# Mutating a minibinder against GTP pyrophosphokinase YwaC

The target was GTP pyrophosphokinase YwaC from Eubacteriales.

Target sequence: MLELLKKFPDDQRSGFHAVQYICSRIKLPESMMEKLKRKALPETLESALCEVHDAVGVRVICSFADDVFRVEKWLKSQENYELVKEKDYISYPKPNGYRGIHLILRGMTGKTAGTYVEIQLRTIAMDFWASLEHQLKYKKEIGHAAMMSGELKQCADDIASVDLSMQTIRDIIEAEE

Starting binder: GAEEAVEEHVARWKEMFLKEVEKLPEEEQEAARERVEALEEQFLSLFREARSSPYYVVYFEEGSEEGGLWIRFPFPQ

A model of the two together, with the target as the first chain:
């Protein structure tokens, strides 16, 4: 997967690289079982090994929102991977305000043939929000859950506006080049 | 260091699954082992790619569905 991402035709708009950071992960068995429970699949070893297609994941952190879509489009055009599933949470945010692109890809050739990987595409700002929301949700008290969820969603919407403003600034700089 | 942490967590991850593999009918055990080892190799391959970076951060993150062993690094340009 990383070797494929290195081949992305990055034109470095205004001197900015499209991709800034990569995170990779393998789920713990407990996390795989929780996934099965949520999907109402049998909570068995066979189901965990066969049906959890996001056991190995890669998160790609991009500079700007349009970089996310450019990288997504390029990944979807690669013949050595099959697109199994796509969720566009940027166009259709989750109820909590979460934004990102989720792809499930299946390798078609070479050592990756028949393997599944989840790709998550985010801007730096989207990832910032998702990381803090996760930590804050861990410490949430029941009595304030609805109010905190509303405030967190408002922060996510504000961050989306900041992402667009930063992209506009990049576009202005690029026009002066 | 980070390499030892990755290997230790992957070994723990693998051991948890192999204990459950031993509970399967004997004729199913080898296929299940091969699947566990394929996931192990898929993740270790990503770690080896990250190791070619000038630096990387390895950390453990808890969470219901997103819990796991994570590697973060700047993307090579």

All structures and outcomes described here were predicted computationally, and none was measured.

## F17R+F43I

In the starting binder, the first parent, Phe17 on helix 1 touched the target's Pro29, Met32, Leu45 and Leu49. Binder Phe43 on helix 2 lay against target Ser24, Arg25 and Ile26.

The mutations were predicted to weaken binding greatly and were dropped. No reliable binding pose emerged. Placing a charge among nonpolar residues, removing a ring from the target's strand, or both could have been responsible.

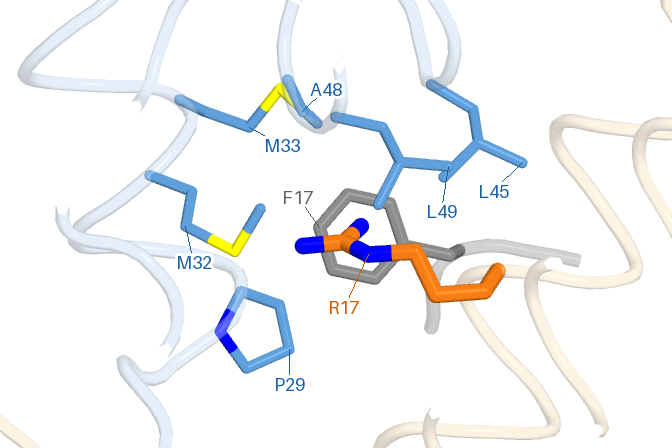
F17R near target Pro29, Met32, Leu45 and Leu49, with the old side chain gray, the new one orange and target residues blue. Here and below, any dashes link polar atoms that lie close in one sampled model; only those that persist from model to model count as bonds in the text.

## S64N+G68F

Binder Ser64, in the loop before strand 2, touched target Glu34 and hydrogen-bonded through its backbone to target Ser31. Gly68 on binder strand 2 only grazed target Arg25 through Leu28.

This mutant underperformed in silico and was set aside. Phe68 reached target Arg25 and Lys27, but Asn64 made no lasting contact, and binder Glu65 lost its backbone bond to target Lys27. The loop had probably shifted unfavorably.

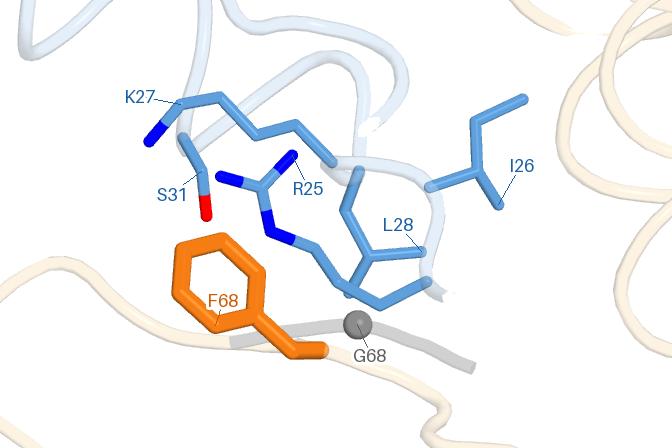
G68F beside target Arg25, Ile26, Lys27 and Leu28.

## R35Q+W70P

Arg35 on binder helix 2 rested on target Leu49 and Cys50, while Trp70 on binder strand 2 covered target Cys23, Arg25 and Arg59.

Predicted binding weakened sharply, so the parent stayed. The complex could not be modelled with confidence. Proline lacks a backbone NH and fits poorly within strands, making it a plausible cause, although the mutations were not separated.

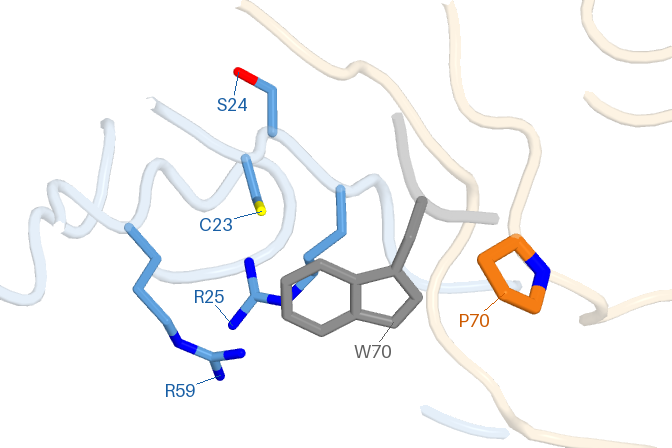
W70P with target Cys23, Arg25 and Arg59.

## L46V+L69Q

Binder Leu46 on helix 2 contacted target Ser24 and Val58. On strand 2, binder Leu69 lay against target Ile26, their backbones hydrogen-bonded.

The mutant underperformed badly in silico and was discarded. It had no dependable placement on the target. A shorter valine and a polar glutamine may together have loosened the packing that positioned the binder's strand.

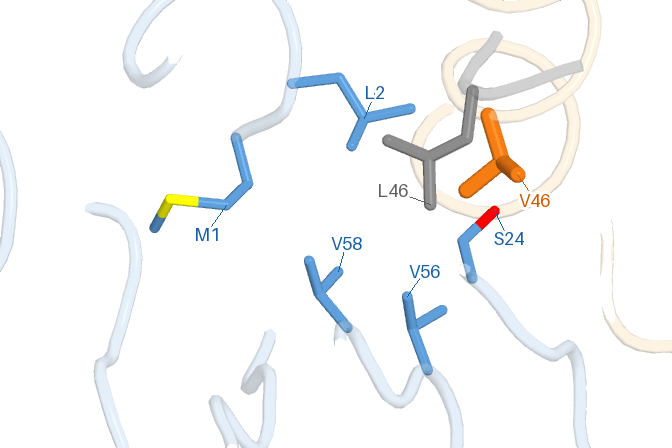
L46V near target Leu2, Ser24 and Val58.

## Q42F+R72E

Gln42 on binder helix 2 touched target Val56 and hydrogen-bonded to the backbone of target Tyr116. Binder Arg72 on strand 2 leaned on target Cys23.

Predicted binding was essentially unchanged, and the parent was retained. Phe42 spread over target Met1, Val56, Val58 and Val117, and Glu72 still touched Cys23. The added nonpolar contact may have been offset by the lost hydrogen bond and lost packing around target Leu45, Leu49 and Cys50.

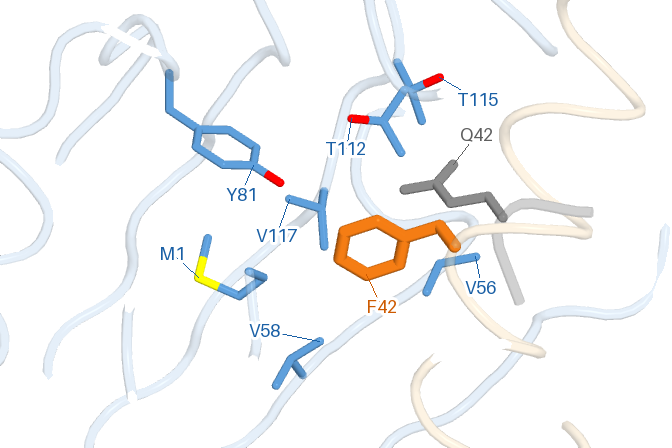
Q42F among target Met1, Val56, Val58 and Val117.

## E65K+L69T

In the binder's loop, Glu65 formed a salt bridge with target Arg38, touched target Glu34 and Lys35, and bonded through its backbone to target Lys27. Binder Leu69 paired with target Ile26.

These mutations were predicted to weaken binding and were not kept. Lys65 made only a backbone hydrogen bond to target Ser31, and Thr69 lost the strand pairing. Lysine probably suited this positively charged neighborhood poorly, though the loosened strand could have mattered as much.

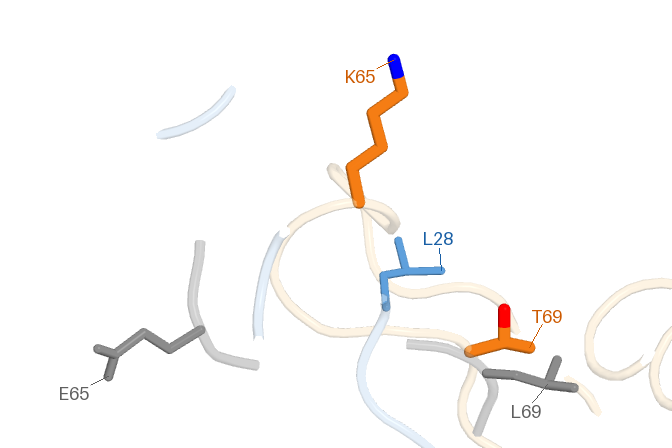
E65K+L69T near target Leu28, with the parent superimposed on the mutant's pose.

## H9F+S64G

His9 on binder helix 1 had no consistent contact with the target. Binder Ser64 touched target Glu34 and made a backbone hydrogen bond to target Ser31.

The mutant outperformed the parent in silico and replaced it. Phe9 settled against target Ile26 and Leu28, nonpolar partners that suit a phenyl ring. Gly64 gave up Glu34 but kept the Ser31 bond, which needed no side chain. The gain could have come from the new packing, a more relaxed loop, or both.

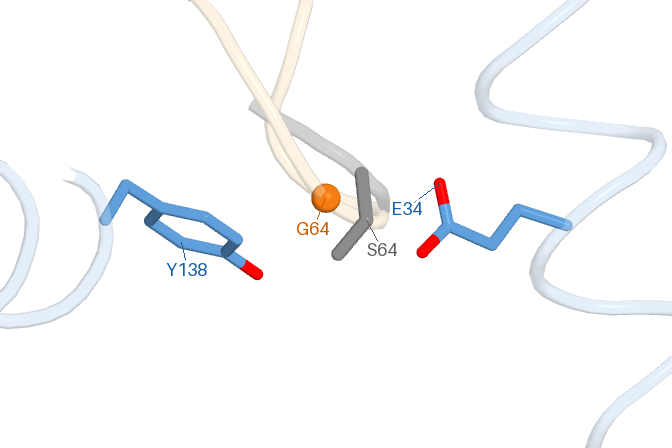
S64G with target Glu34 and Tyr138.

## F17Q+R72S

Binder Phe17 still touched target Pro29, Met32, Leu45 and Leu49. In this parent, binder Arg72 lay against target Tyr21 and Cys23.

The pair was predicted to strengthen binding and was carried forward. Gln17 retained only Pro29, and Ser72 hardly reached the target, so the local contacts did not explain the gain. Helix 2 may have seated better: binder Glu41 now met target Lys111, while binder Gln42 touched target Thr112 and hydrogen-bonded to target Thr115.

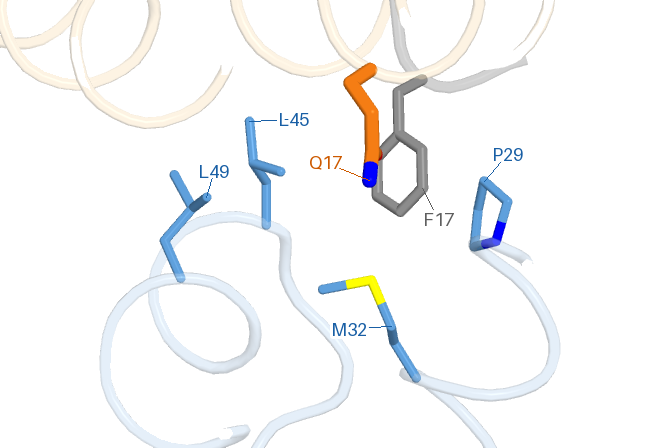
F17Q facing target Pro29, Met32, Leu45 and Leu49.

## A32K+E66R

Ala32 on binder helix 2 just brushed target Leu49. Glu66 in the binder's loop formed salt bridges with target Arg25 and Lys27, although it also sat near target Asp54.

In silico, the mutant underperformed by a wide margin and was rejected. Its position on the target was uncertain. Reversing the charge at position 66 likely turned attraction into repulsion, though a contribution from Lys32 could not be excluded.

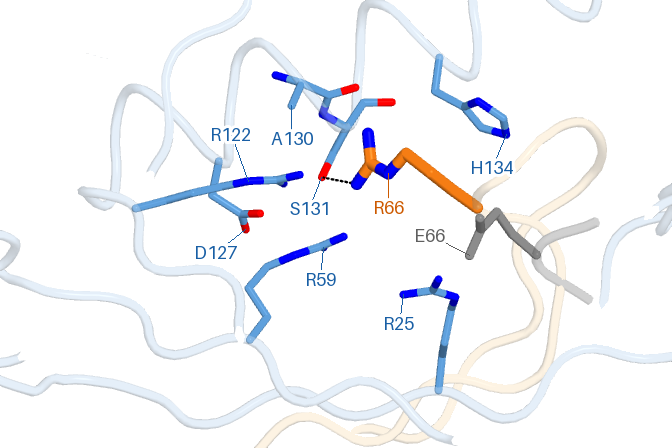
E66R near target Arg25, Arg59, Asp127 and His134.

## F43L+I71V

Binder Phe43 rested on target Arg25 and Ile26, and Ile71 on binder strand 2 shared backbone hydrogen bonding with target Ser24.

Although conservative, the mutations were predicted to weaken binding severely, and the parent remained. No convincing complex formed in the model. Both side chains became smaller, which may have left the paired strands poorly supported.

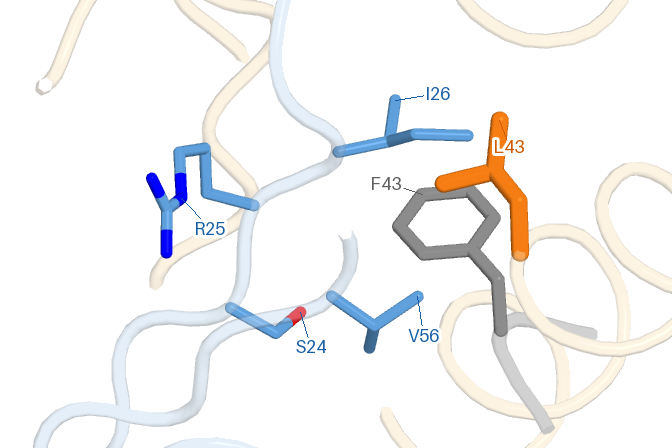
F43L beside target Ser24, Arg25, Ile26 and Val56.

## L39F+L69Y

Leu39 on binder helix 2 touched target Ala55, while binder Leu69 paired with the backbone of target Ile26.

This mutant heavily underperformed in silico and was dropped. With no trustworthy pose, the cause was unclear, but the larger aromatic side chains may have crowded the space around the binder's helix and strand.

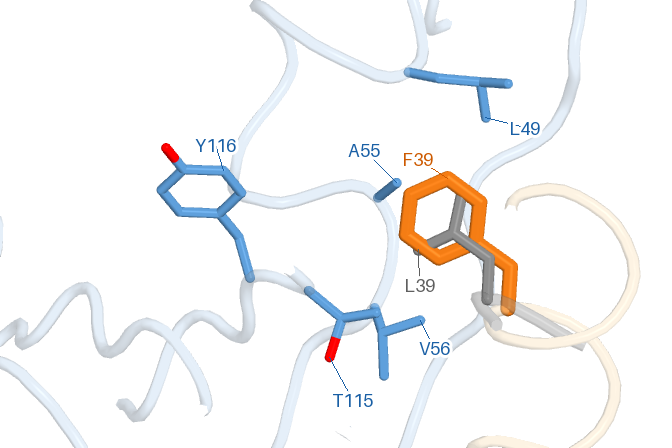
L39F among target Leu49, Ala55, Val56 and Thr115.

## R35Y+F43I

On binder helix 2, Arg35 contacted target Leu49, and Phe43 contacted target Arg25 and Ile26.

A large weakening of binding was predicted, and neither mutation was kept. Tyr35 touched target Leu49 and Thr115, while Ile43 kept Ile26 and exchanged Arg25 for target Val56. Binder Trp13 lost its hydrogen bond to the backbone of target Lys27. Together with the earlier Phe43 mutants, this suggested that the ring helped seat the binder, although it was never replaced alone.

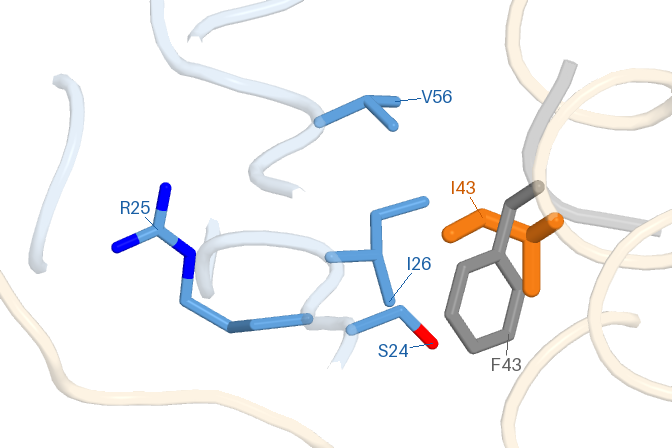
F43I with target Ser24, Arg25, Ile26 and Val56.

## E66D+W70I

Binder Glu66 formed salt bridges to target Arg25 and Lys27, and binder Trp70 lay on target Arg25 and Arg59.

The parent stayed, as the mutant greatly underperformed in silico. Asp66 kept the Arg25 bridge and touched target His134 but lost Lys27, and Ile70 lost Arg59. Aspartate may have been too short to serve both basic residues, and isoleucine lacked the aromatic face that arginines favor.

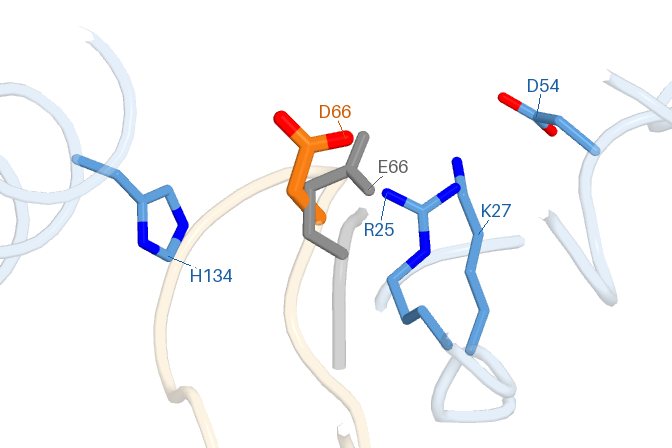
E66D near target Arg25, Lys27, Asp54 and His134.

## L69Y+I71M

Leu69 and Ile71, on the same face of binder strand 2, made backbone hydrogen bonds with target Ile26 and Ser24, respectively.

Mutating both was predicted to weaken binding drastically, so the parent was unchanged. The binder could not be placed reliably. These side chains probably helped hold the strand in position, a role that differently shaped replacements might not fill.

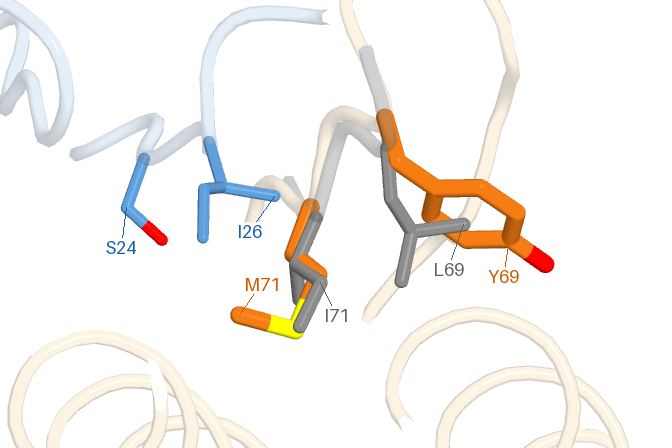
L69Y+I71M opposite target Ser24 and Ile26.

## Q42L+L46I

On binder helix 2, Gln42 touched target Val56 and Thr112 and hydrogen-bonded to target Thr115. One turn along, Leu46 contacted target Leu2, Ser24 and Val58.

This mutant outperformed in silico and became the parent. Leu42 nestled against target Val56 and Val117, while Ile46 kept Leu2 and Ser24. Binder Leu39 and Glu41 gained contacts with target Thr115 and Thr112, respectively. A nonpolar fit against the valines may have outweighed the lost hydrogen bond, but neither mutation could be credited alone.

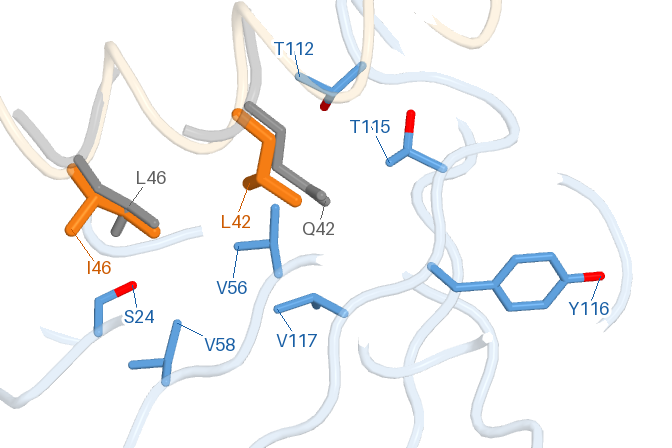
Q42L+L46I with target Ser24, Val56, Val58, Thr115 and Val117.

## L69F+I71V

Binder Leu69 and Ile71 still paired through their backbones with target Ile26 and Ser24.

The mutations were predicted to weaken binding and were left out. Both pairings survived, and Val71 added packing against Ser24, so the contacts offered no clear explanation. Poorer packing within the binder was one possibility.

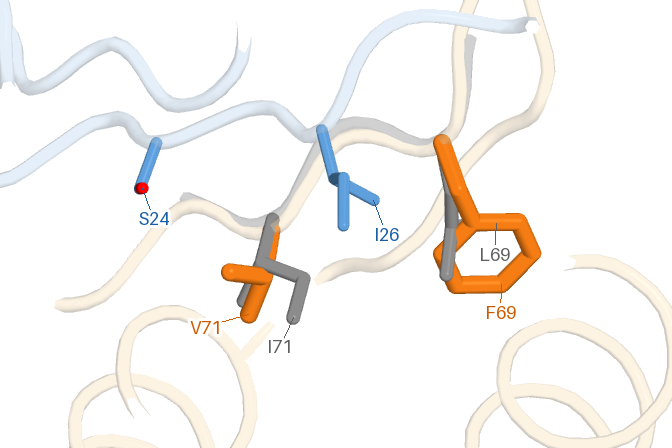
L69F+I71V alongside target Ser24 and Ile26.

## V21T+F60W

Val21 on binder helix 1 touched target Leu45, and Phe60 on binder strand 1 touched target Leu28.

The mutant underperformed in silico and was not adopted. Thr21 still met Leu45, but Trp60 had no persistent target contact. Losing the Leu28 contact or setting a hydroxyl beside a leucine could each have carried a cost.

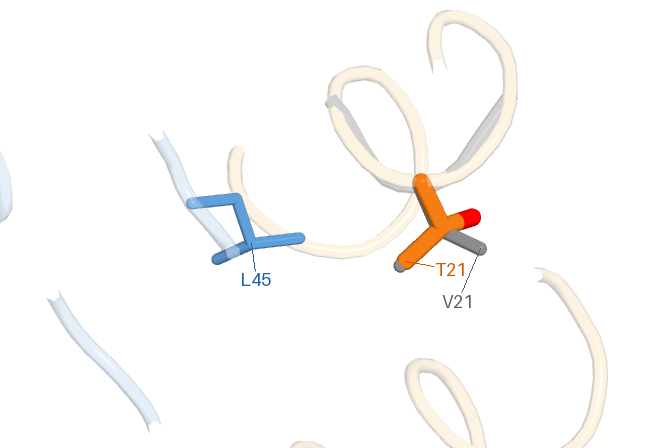
V21T next to target Leu45.

## W13M+I71N

Trp13 on binder helix 1 lay against target Ile26 and Pro29 and hydrogen-bonded to the backbone of target Lys27. Binder Ile71 paired with target Ser24.

Predicted binding was far weaker, and the parent was kept. The binder adopted a different pose, with Met13 against target Glu43, Thr44, Leu45 and Ala48, and Asn71 hydrogen-bonded to target His134. Losing the indole and making a nonpolar strand position polar probably undermined the original arrangement.

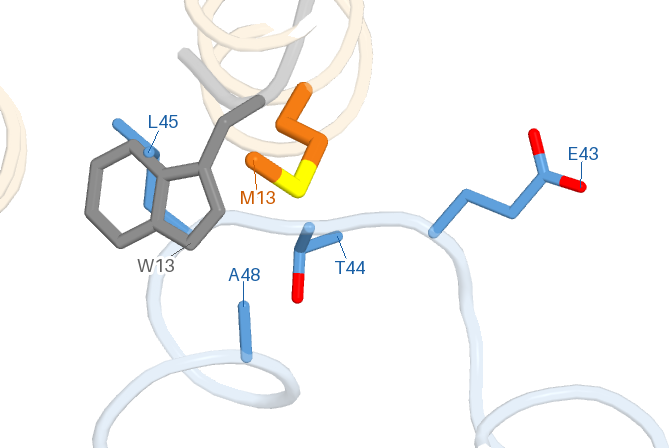
W13M near target Glu43, Thr44, Leu45 and Ala48, with the parent superimposed on the mutant's pose.

## H9F+F17Q+Q42L+L46I+S64G+R72S

The best design combined H9F+S64G, F17Q+R72S and Q42L+L46I. It far outperformed the starting binder in silico, and its interface was modelled with confidence.

Final binder: GAEEAVEEFVARWKEMQLKEVEKLPEEEQEAARERVEALEELFLSIFREARSSPYYVVYFEEGGEEGGLWISFPFPQ

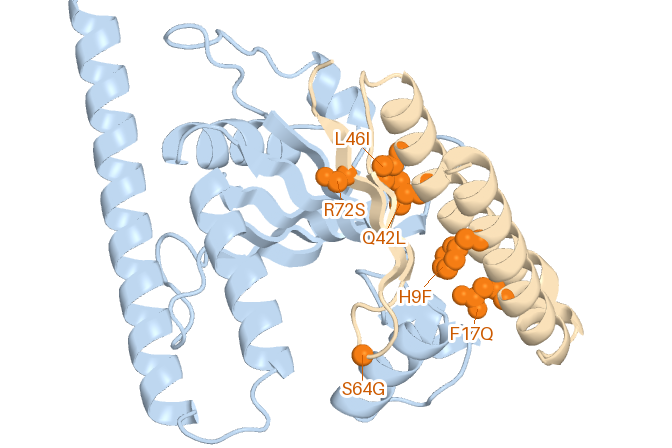
The final complex, with the target pale blue, the binder pale orange and side chains that differ from the start as orange spheres.

## What the predictions favored

The predictions favored a binder that paired along the target's strand. Binder Gly67, Leu69, Ile71, Phe73 and Phe75 made backbone hydrogen bonds with target Leu28, Ile26, Ser24, Ile22 and Gln20, respectively. Leucine at binder position 69 and isoleucine at 71 were best left alone, since every mutant altering either underperformed.

Aromatic side chains flanked this pairing. Binder Phe9, Trp13, Phe43 and Phe60 gathered around target Ile26 and Leu28, while binder Trp70 lay against target Arg25 and Arg59. In the binder's loop, the models favored Glu65 for target Arg38 and Glu66 for target Arg25 and Lys27, with glycine sufficient at 64. On binder helix 2, aliphatic Leu42 suited target Val56 and Val117, and Ile46 suited target Leu2. Binder positions 17 and 72 accepted the neutral polar residues glutamine and serine.

The predictions argued against positive charges at binder positions 65 and 66, removing the rings at 13, 43 or 70, proline within the pairing strand, and polar or bulkier residues at 69 and 71. Because mutations were always made in pairs, each single-position preference remained an inference.